# A nanobody against an Aeropyrum ABM domain, substitution by substitution

The starting design was a 126-residue nanobody set against an ABM domain-containing protein from Aeropyrum. Its CDR1 and CDR2 loops rested mainly on a helical surface, while CDR3 ran along a neighboring strand. All structures and binding changes here were computed, not measured in the lab.

Target sequence: MAFAIANYIRAETPEAFDKVIEAFTGRAGLVERMEGFRSLQVLANRDRLEVVVITVWESREHFERWVESREFEEAHKRARRRRLEGTTSEGVEYEVLDFTCRG

Starting nanobody: DVQLVESGGGLVQAGGSLRVSCAASGRSLSLQATGWFRQAPGKEREFVAAIIRILDSTYYADSVKGRFTISRDSAKNTVYLQMNSLKPEDTAVYYCAASRRYNTNLVSSPGLYDYWGQGTQVTVSS

Structure prediction before any mutation:
Amino acid sequence: MAFAIANYIRAETPEAFDKVIEAFTGRAGLVERMEGFRSLQVLANRDRLEVVVITVWESREHFERWVESREFEEAHKRARRRRLEGTTSEGVEYEVLDFTCRG
Amino acid sequence: DVQLVESGGGLVQAGGSLRVSCAASGRSLSLQATGWFRQAPGKEREFVAAIIRILDSTYYADSVKGRFTISRDSAKNTVYLQMNSLKPEDTAVYYCAASRRYNTNLVSSPGLYDYWGQGTQVTVSS
């Protein structure tokens, strides 16, 4: 079953929001190299000062391997210098539904 | 489908140190938030510390900041609480708690955590 996780990042100020956006601009693309990775979307809403990061995986187990991987650890080291003060995060797991639309 | 087992509790003199461990088994690789709570006799359970794996972030109650350190060993699927400069007020049963969810605003809330261990006794003598 395909698996998705959404990380909801909320900024307290427009300056913190801009830093969240900037952090994604410089990313190394390590998650895209992982087995079972399907997609990454980064959604931004400036009026709400909110960024949503969604990754989709072939399975929960593939996501778990990413979290335990050296690639994940390296990605966090690169992001650590840009500690995102003035933000909060919430992670929510989803089952990906596979619909066939019939018109 | 997840089991948490605490270990490492015991009796220690004030000013001493102790490390308690929380080993997770079963379908535990999806756990994202792990926290420590404690409960002294006649008191309500209170938050001590938490770690969120995917954020690589740690959180502490004010009463333990600077003295306690939470950490995670991914190879052993174990979360540790290193307790230094222990005080008699730290005497309590320490509970490990975990969840597949995380929310940085709710790390201190017992309601975030779906799985709980049985607890390990820590006694600090004066």
């Amino acid at each position: 079953m395909a698996f998705a996780i959404a990380n909801y990042i909320r900024a307290e100020t427009p300056e913190a929001f801009d830093k969240v956006i900037e952090a994604f601009t410089g990313r190394a693309g390590l998650v895209e190299r992982m087995e079972g990775f399907r997609s990454l979307q980064v959604l931004a809403n400036r009026d709400r000062l909110e960024v949503v990061v969604i990754t989709v995986w072939e399975s929960r187990e593939h996501f778990e391997r990413w979290v335990e991987s050296r690639e994940f650890e390296e990605a966090h080291k690169r992001a650590r210098r840009r500690r995102l003060e003035g933000t909060t995060s919430e992670g929510v797991e989803y089952e990906v539904l596979d619909f066939t639309c019939r018109g | 489908d997840v089991q948490l087992v605490e270990s490492g509790g015991g009796l220690v003199q004030a000013g001493g140190s102790l490390r308690v461990s929380c080993a997770a088994s079963g379908r535990s690789l999806s756990l994202q938030a792990t926290g420590w709570f404690r409960q002294a006799p006649g008191k309500e359970r209170e938050f001590v510390a938490a770690i969120i794996r995917i954020l690589d972030s740690t959180y502490y109650a004010d009463s333990v900041k600077g003295r306690f350190t939470i950490s995670r060993d991914s190879a052993k699927n174990t979360v540790y609480l290193q307790m230094n400069s222990l005080k008699p007020e730290d005497t309590a049963v320490y509970y490990c708690a975990a969840s597949r969810r995380y929310n940085t605003n709710l790390v201190s809330s017992p309601g975030l955590y779906d799985y709980w261990g049985q607890g390990t006794q820590v006694t600090v003598s004066s």

Residues are numbered sequentially along each chain, without an antibody numbering scheme. In CDR2, I54 lay against the target's F63 and F72, while R53 and D56 formed salt bridges with the target's E68 and R80. In CDR3, Y102 and T104 made backbone hydrogen bonds to the target's G91 and S89.

Each trial made substitutions in the nanobody and was compared with the baseline, the best design up to that point.

## The helical surface and the strand beside it

Trial 1 made two substitutions, D to M at position 56 and Y to F at position 102. The predicted interface was better than the starting design's, and this became the baseline. M56 gave up the salt bridge but lay against the target's F72, E73 and H76, a plausible home for a flexible, nonpolar side chain. F102 traded a hydrogen bond to the target's N7 for packing against it, and kept its hold on the strand. Either change could have supplied the gain.

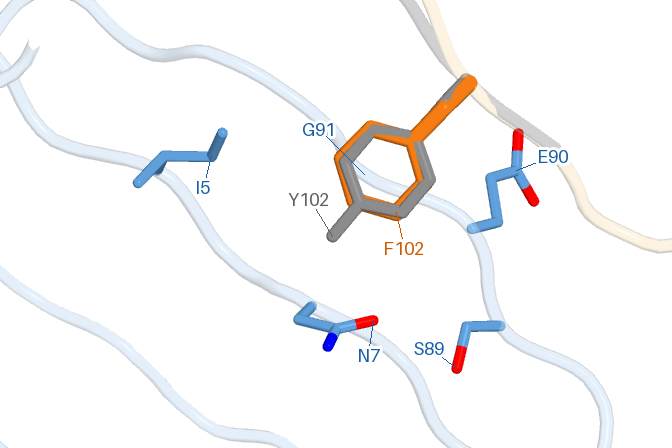
Y to F at position 102 near the target's N7 and S89 to G91, with the old side chain gray, the new one orange and target residues blue. The close-ups each come from a single predicted structure, whose polar contacts are dashed; the text follows the consensus of the predictions, so the two can differ.

Trial 2 changed Q to F at position 32 and I to L at position 54. Predicted binding improved, and both were carried forward. Q32 had only grazed the target's F63, whereas the larger F32 reached the target's E93. L54 kept isoleucine's contacts, including a backbone hydrogen bond to the target's H76. The added aromatic surface may have helped, but it was not tested separately.

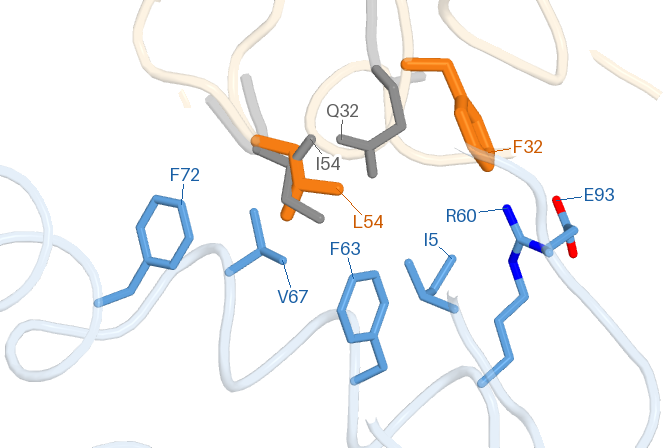
I to L at position 54 and Q to F at position 32, with the target's F63, V67, F72 and E93.

With R to D at position 53 and T to S at position 104, trial 3 came out far weaker in predicted binding. The model could not place the nanobody reliably, so only the old contacts offer clues. In this baseline, R53 lay on the target's V67 and F72 and paired with E73. Aspartate would shorten that reach and bring negative charge toward a glutamate. Serine could, in principle, have kept T104's hydrogen bonds.

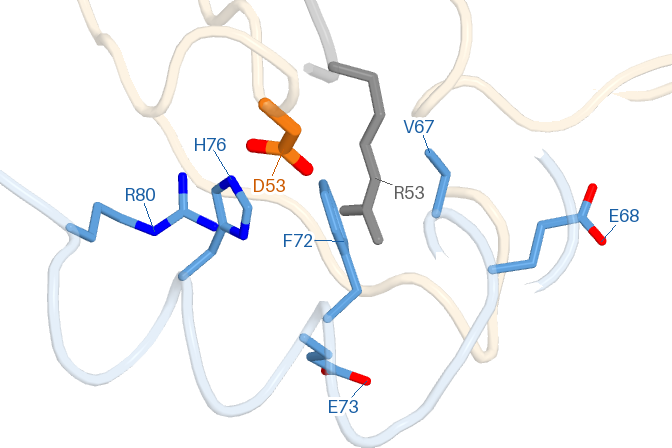
R to D at position 53, with the target's V67, E68, F72 and E73.

Trial 4 combined R to Q at position 27, L to K at position 54, M to Q at position 56 and N to Y at position 105. Its effect was to reduce predicted binding sharply, leaving no dependable pose. L54 and M56 had both touched the target's F72, so charged or polar replacements may have suited that aromatic surface poorly. R27's salt bridge to the target's E93 and N105's contact with the target's T88 were also at stake.

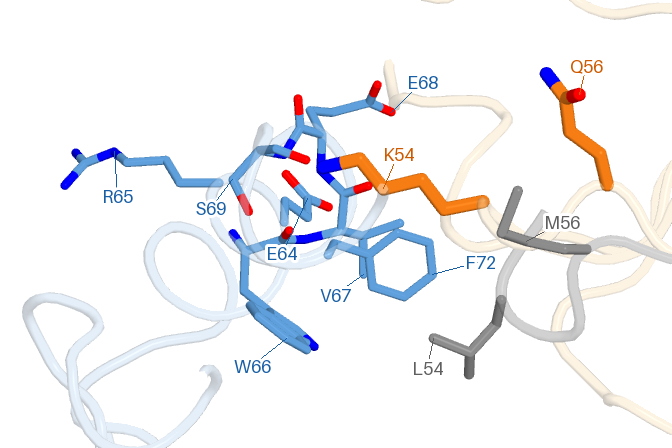
L to K at position 54 and M to Q at position 56, laid onto the earlier design's pose, with the target's V67, E68 and F72.

## CDR1 and its neighboring loops

Trial 5 tried R to F at position 27 and L to F at position 31. The modelled interface was about as good as the baseline's, and neither was kept. R27 had paired with the target's E93 but also sat near the positive R60, while F27 made no lasting contact. Losing an attraction and a repulsion may have evened out. F31, though bulkier than leucine, kept only the target's F63 and lost E64 and V67.

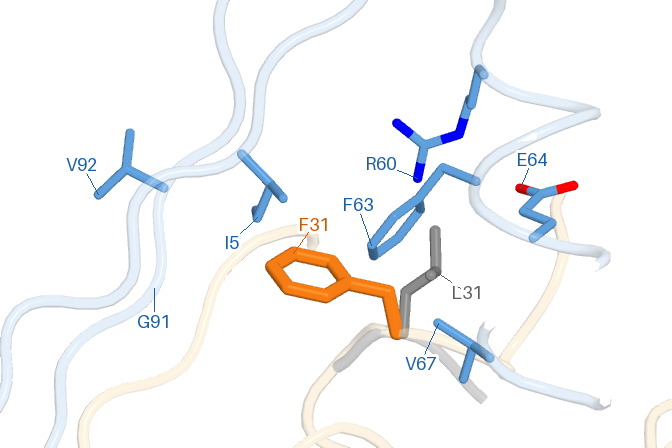
L to F at position 31, with the target's F63, E64 and V67.

Trial 6 made four substitutions: R to A at position 27, L to K at position 31, M to S at position 56 and F to Y at position 102. Predicted binding deteriorated badly, and no convincing complex emerged. Lysine put a charge where leucine had met the target's F63 and V67, and serine removed most of methionine's packing surface. Both are plausible costs, though the four changes cannot be separated.

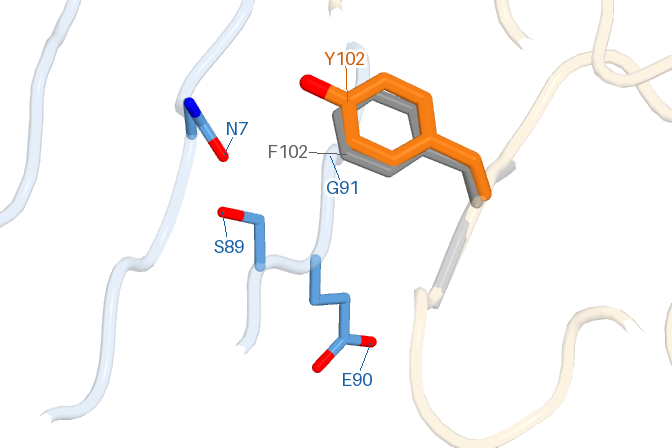
F to Y at position 102, with the target's N7 and S89 to G91.

With R to Q at position 27, M to L at position 56, N to E at position 103 and T to Y at position 104, trial 7 came out far weaker in the prediction. Its placement was uncertain. N103 had rested on the target's E90, so glutamate risked repulsion there. Tyrosine may also have crowded the spot where T104 bonded to the target's S89.

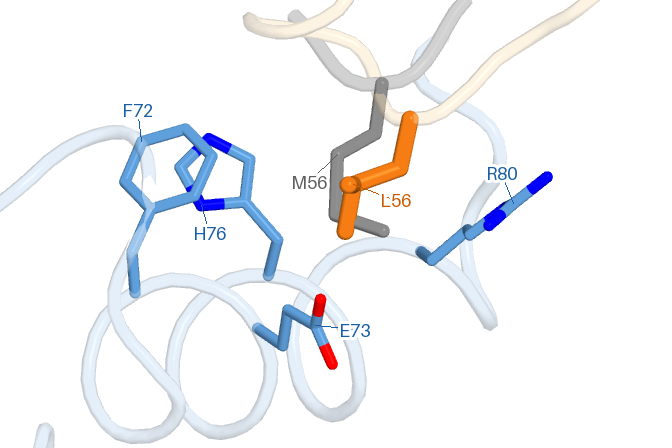
M to L at position 56, with the target's F72, H76 and R80.

## Along the strand and across to the helices

Trial 8 paired F to L at position 102 with N to I at position 105. This cut predicted binding steeply. F102 had spanned the target's N7, S89, E90 and G91, but leucine held only G91. I105 touched the target's T88 just as asparagine had. Elsewhere, F32 lost the target's E93 and L54 lost its bond to H76, suggesting a wider loosening.

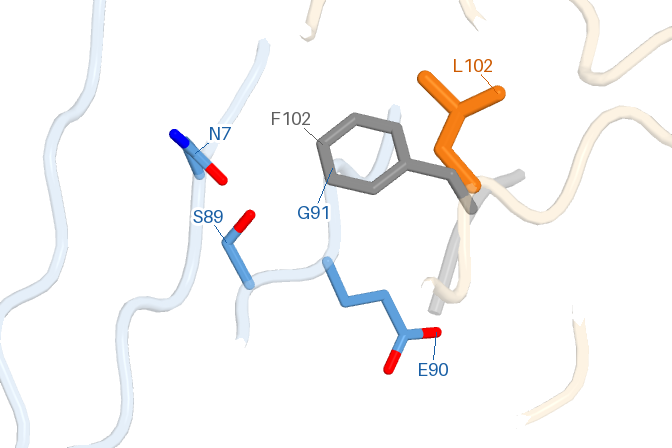
F to L at position 102, with the target's N7 and S89 to G91.

Trial 9 changed R to H at position 53 and N to T at position 103. The predicted interface was worse than the baseline's. Histidine kept the contacts with the target's V67 and F72 but, being shorter and mostly neutral, made no salt bridge to E73. T103 only brushed the strand, and its neighbor F102 lost the target's N7 and S89. Either loop could have been responsible.

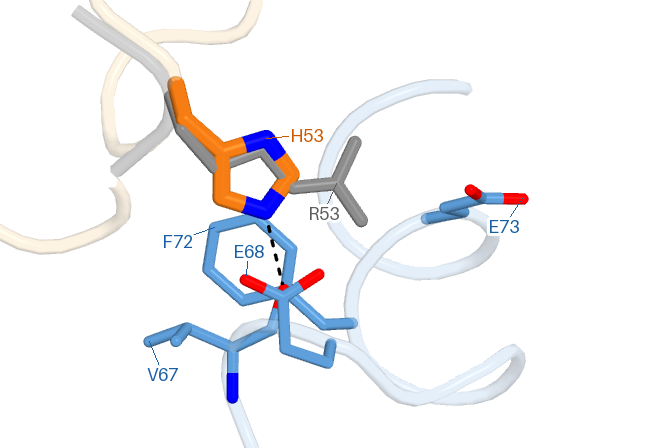
R to H at position 53, with the target's V67, F72 and E73.

Trial 10 was a single substitution, S to T at position 28. Predicted binding held steady, and the baseline stayed. Serine had only skimmed the target's E64 and E68, and threonine made no consistent contact, so little appeared to be at stake.

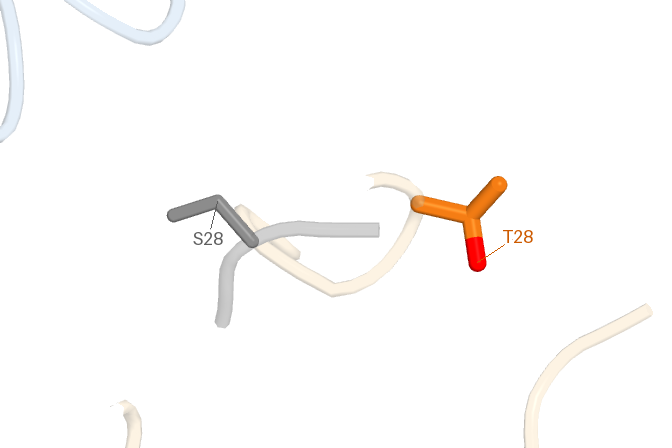
S to T at position 28, with the old binder laid onto the new pose and no target residue close enough to draw.

With L to D at position 55 and T to A at position 104, trial 11 came out far weaker in modelled binding and lacked a trustworthy pose. L55 had made only glancing contact with the target's N7 and S89, but a charge there might be costly to shield from water. Alanine removed threonine's hydroxyl, a possible partner for the target's S89 backbone.

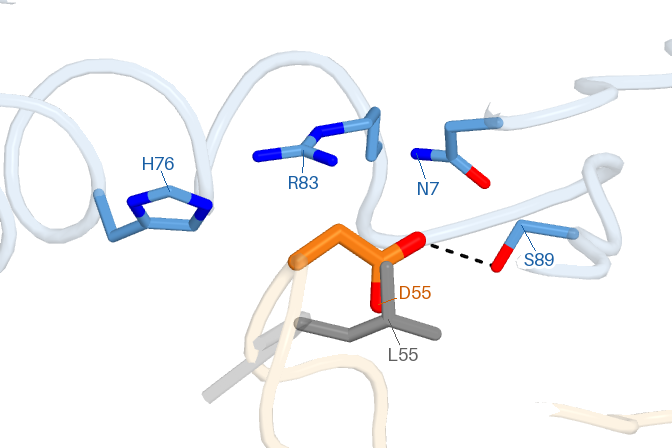
L to D at position 55, with the target's N7, H76, R83 and S89.

Trial 12 combined S to T at position 30 with F to L at position 102. It did essentially nothing to predicted binding and was not kept. T30 retained serine's hydrogen bond to the target's E68 and added packing on E64, V67 and E68. L102 hardly touched the strand. The gain in CDR1 may have offset the loss in CDR3, although T30 was never tried alone.

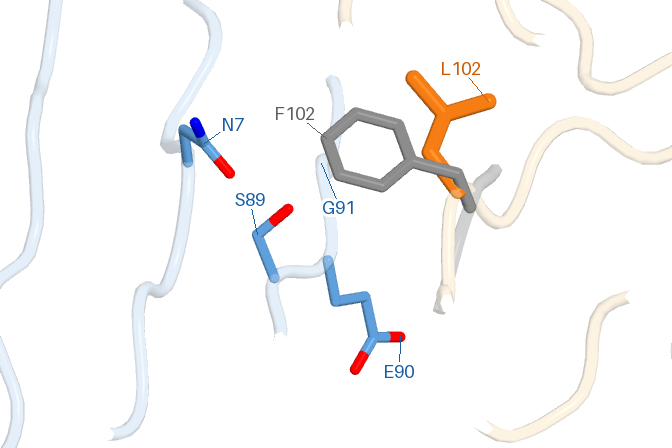
F to L at position 102, with the target's N7 and S89 to G91.

## The aromatic patch and the strand's flanks

Trial 13 changed L to I at position 31, R to K at position 53, L to Y at position 54 and T to D at position 104. The predicted interface was better, and all four entered the baseline. I31 stayed on the target's F63 and V67, exchanging E64 for E68, while K53 preserved the salt bridge to the target's E73. Y54 lost the backbone bond to H76 but spread across the target's N7, F63, V67 and F72.

D104 kept the hydrogen bonds to the target's S89, packed on T88 and S89, and added a salt bridge to R83. The broader ring and the new charge pair are both reasonable explanations, but neither was isolated.

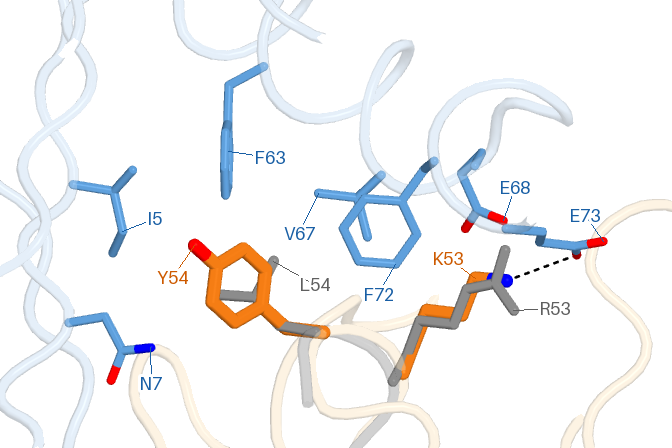
L to Y at position 54 and R to K at position 53, with the target's N7, F63, V67, F72 and E73.

Trial 14 tested F to Y at position 102 alone. Predicted binding deteriorated. Tyrosine kept the strand contacts and restored a hydrogen bond to the target's N7, so the contacts do not readily explain the loss. Perhaps that bond did not repay the cost of taking the hydroxyl out of water.

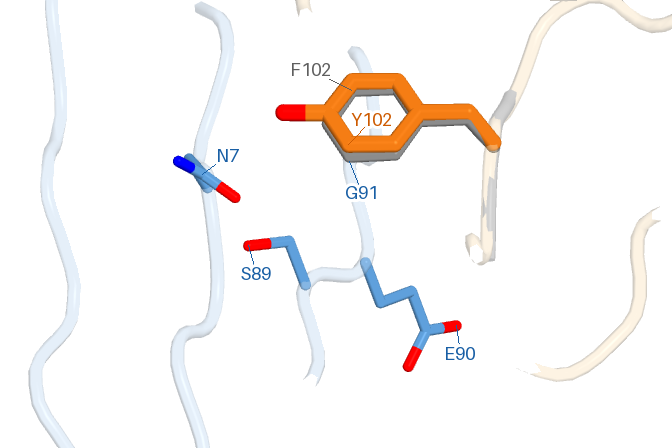
F to Y at position 102, with the target's N7 and S89 to G91.

With Y to N at position 54, M to L at position 56, F to L at position 102 and D to N at position 104, trial 15 came out far weaker in predicted binding. No reliable arrangement was found. The variant removed two broadly packed rings and the charge that had paired with the target's R83, so several supports probably went at once.

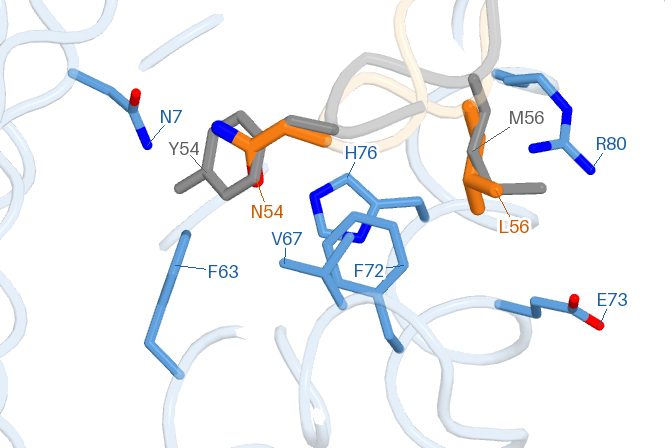
M to L at position 56 and Y to N at position 54, with the target's F63, V67, F72 and H76.

Trial 16 made only F to L at position 102, which reduced predicted binding. Leucine kept its packing and backbone bond at the target's G91 but no longer covered N7, S89 or E90. F32 also lost the target's I5 and F63. Leucine covered less of the strand in trials 8 and 12 too, suggesting that a flat ring fits this surface better.

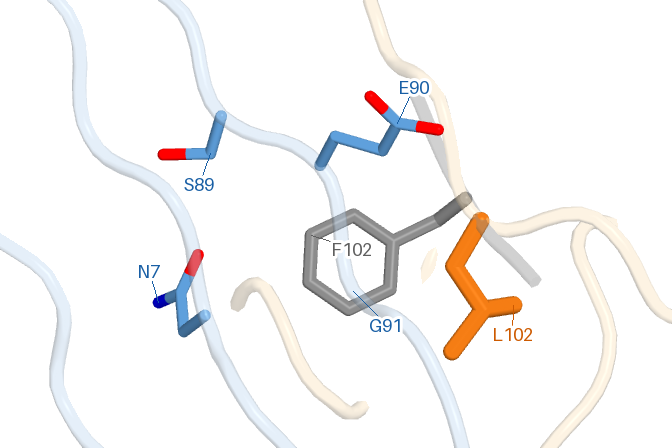
F to L at position 102, with the target's N7 and S89 to G91.

## Around the rim of the interface

Trial 17 combined I to V at position 31, F to A at position 32, Y to Q at position 59 and D to Y at position 104. The predicted interface was far worse, with no well-defined pose. The first two trimmed side chains that had met the target's F63. Y59 had only brushed the target's R83, but replacing D104 removed that arginine's salt-bridge partner. No single cause can be assigned.

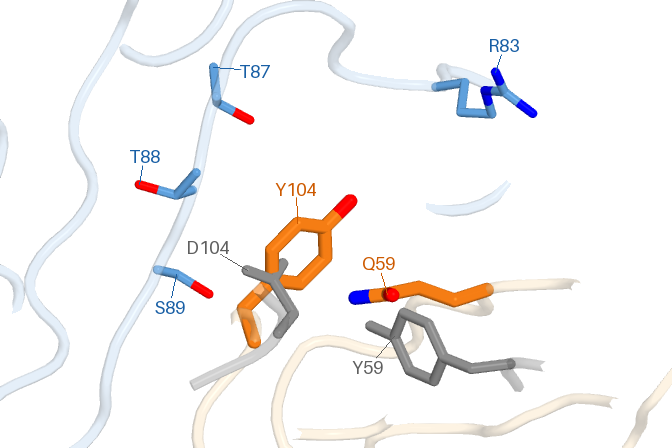
D to Y at position 104 and Y to Q at position 59, with the target's R83, T88 and S89.

Trial 18 changed S to A at position 99. Predicted binding held steady, and serine stayed. Neither side chain made a persistent contact with the target, consistent with a hydroxyl that contributed little.

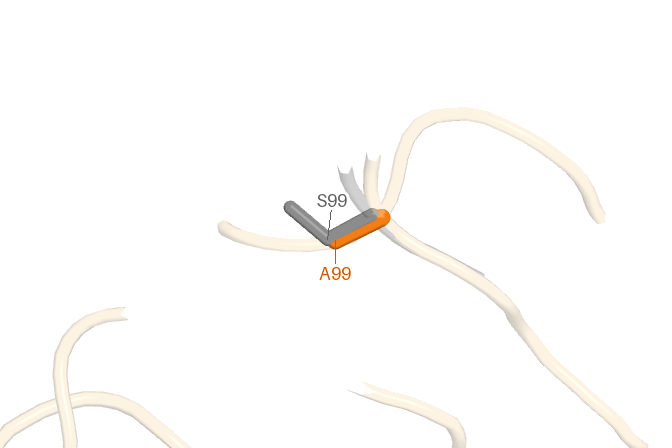
S to A at position 99, with no target residue close enough to draw.

With R to L at position 27, trial 19 came out stronger in predicted binding and became the baseline. R27 had by now paired with the target's E64 but still sat near R60. Leucine made no regular contact, while the nanobody's S28 gained a hydrogen bond to E64 and K53 gained packing on the target's F72. Relief of repulsion may have helped, though removing this arginine alongside another substitution brought no gain in trial 5.

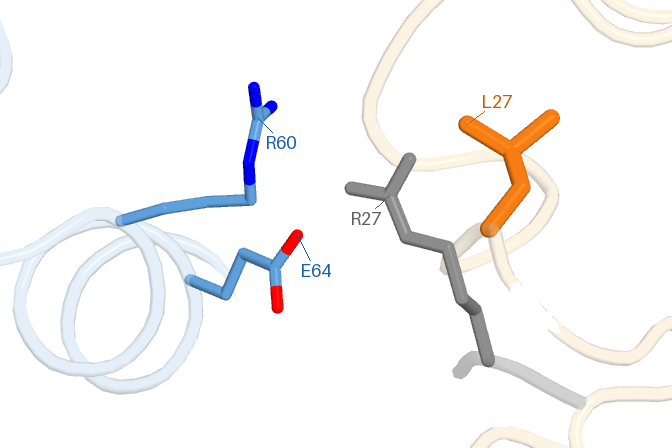
R to L at position 27, with the target's R60 and E64.

## What the target wants

The best design overall came from trial 19. It carried L27, I31, F32, K53, Y54, M56, F102 and D104, and its confidently modelled interface was predicted to be far better than the starting one.

Final nanobody: DVQLVESGGGLVQAGGSLRVSCAASGLSLSIFATGWFRQAPGKEREFVAAIIKYLMSTYYADSVKGRFTISRDSAKNTVYLQMNSLKPEDTAVYYCAASRRFNDNLVSSPGLYDYWGQGTQVTVSS

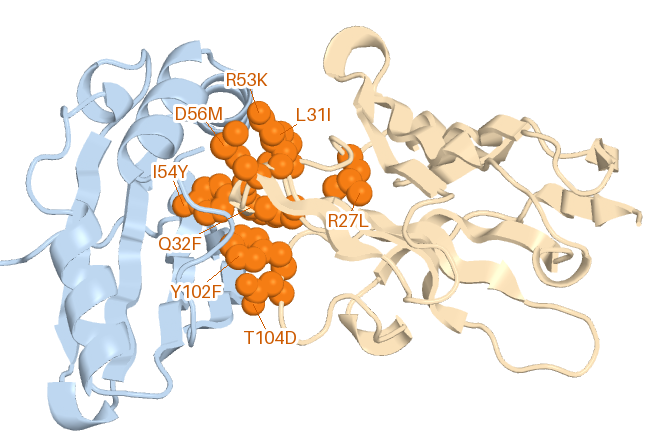
The whole final complex, with the target pale blue, the binder pale orange and side chains that differ from the start as orange spheres.

The predictions favor nonpolar and aromatic cover for the target's F63, V67 and F72, supplied by the binder's I31, F32, Y54 and M56. Along the target's strand, they favor backbone hydrogen bonds from positions 102 and 104 to G91 and S89. Phenylalanine at 102 has the clearest support, since it beat both tyrosine and leucine in single substitutions.

Around that core, the favored designs matched charges: a long, positive side chain at binder position 53 for the target's E73, aspartate at 104 for R83, and the framework's R72 for E68. Leucine was preferred to arginine at binder position 27, near the target's R60.

The predictions argue against charged or small polar side chains on the hydrophobic patch, acidic ones facing the target's E73 or E90, and a bulky ring at binder position 104. Those warnings are less certain, because each comes from substitutions made in combination.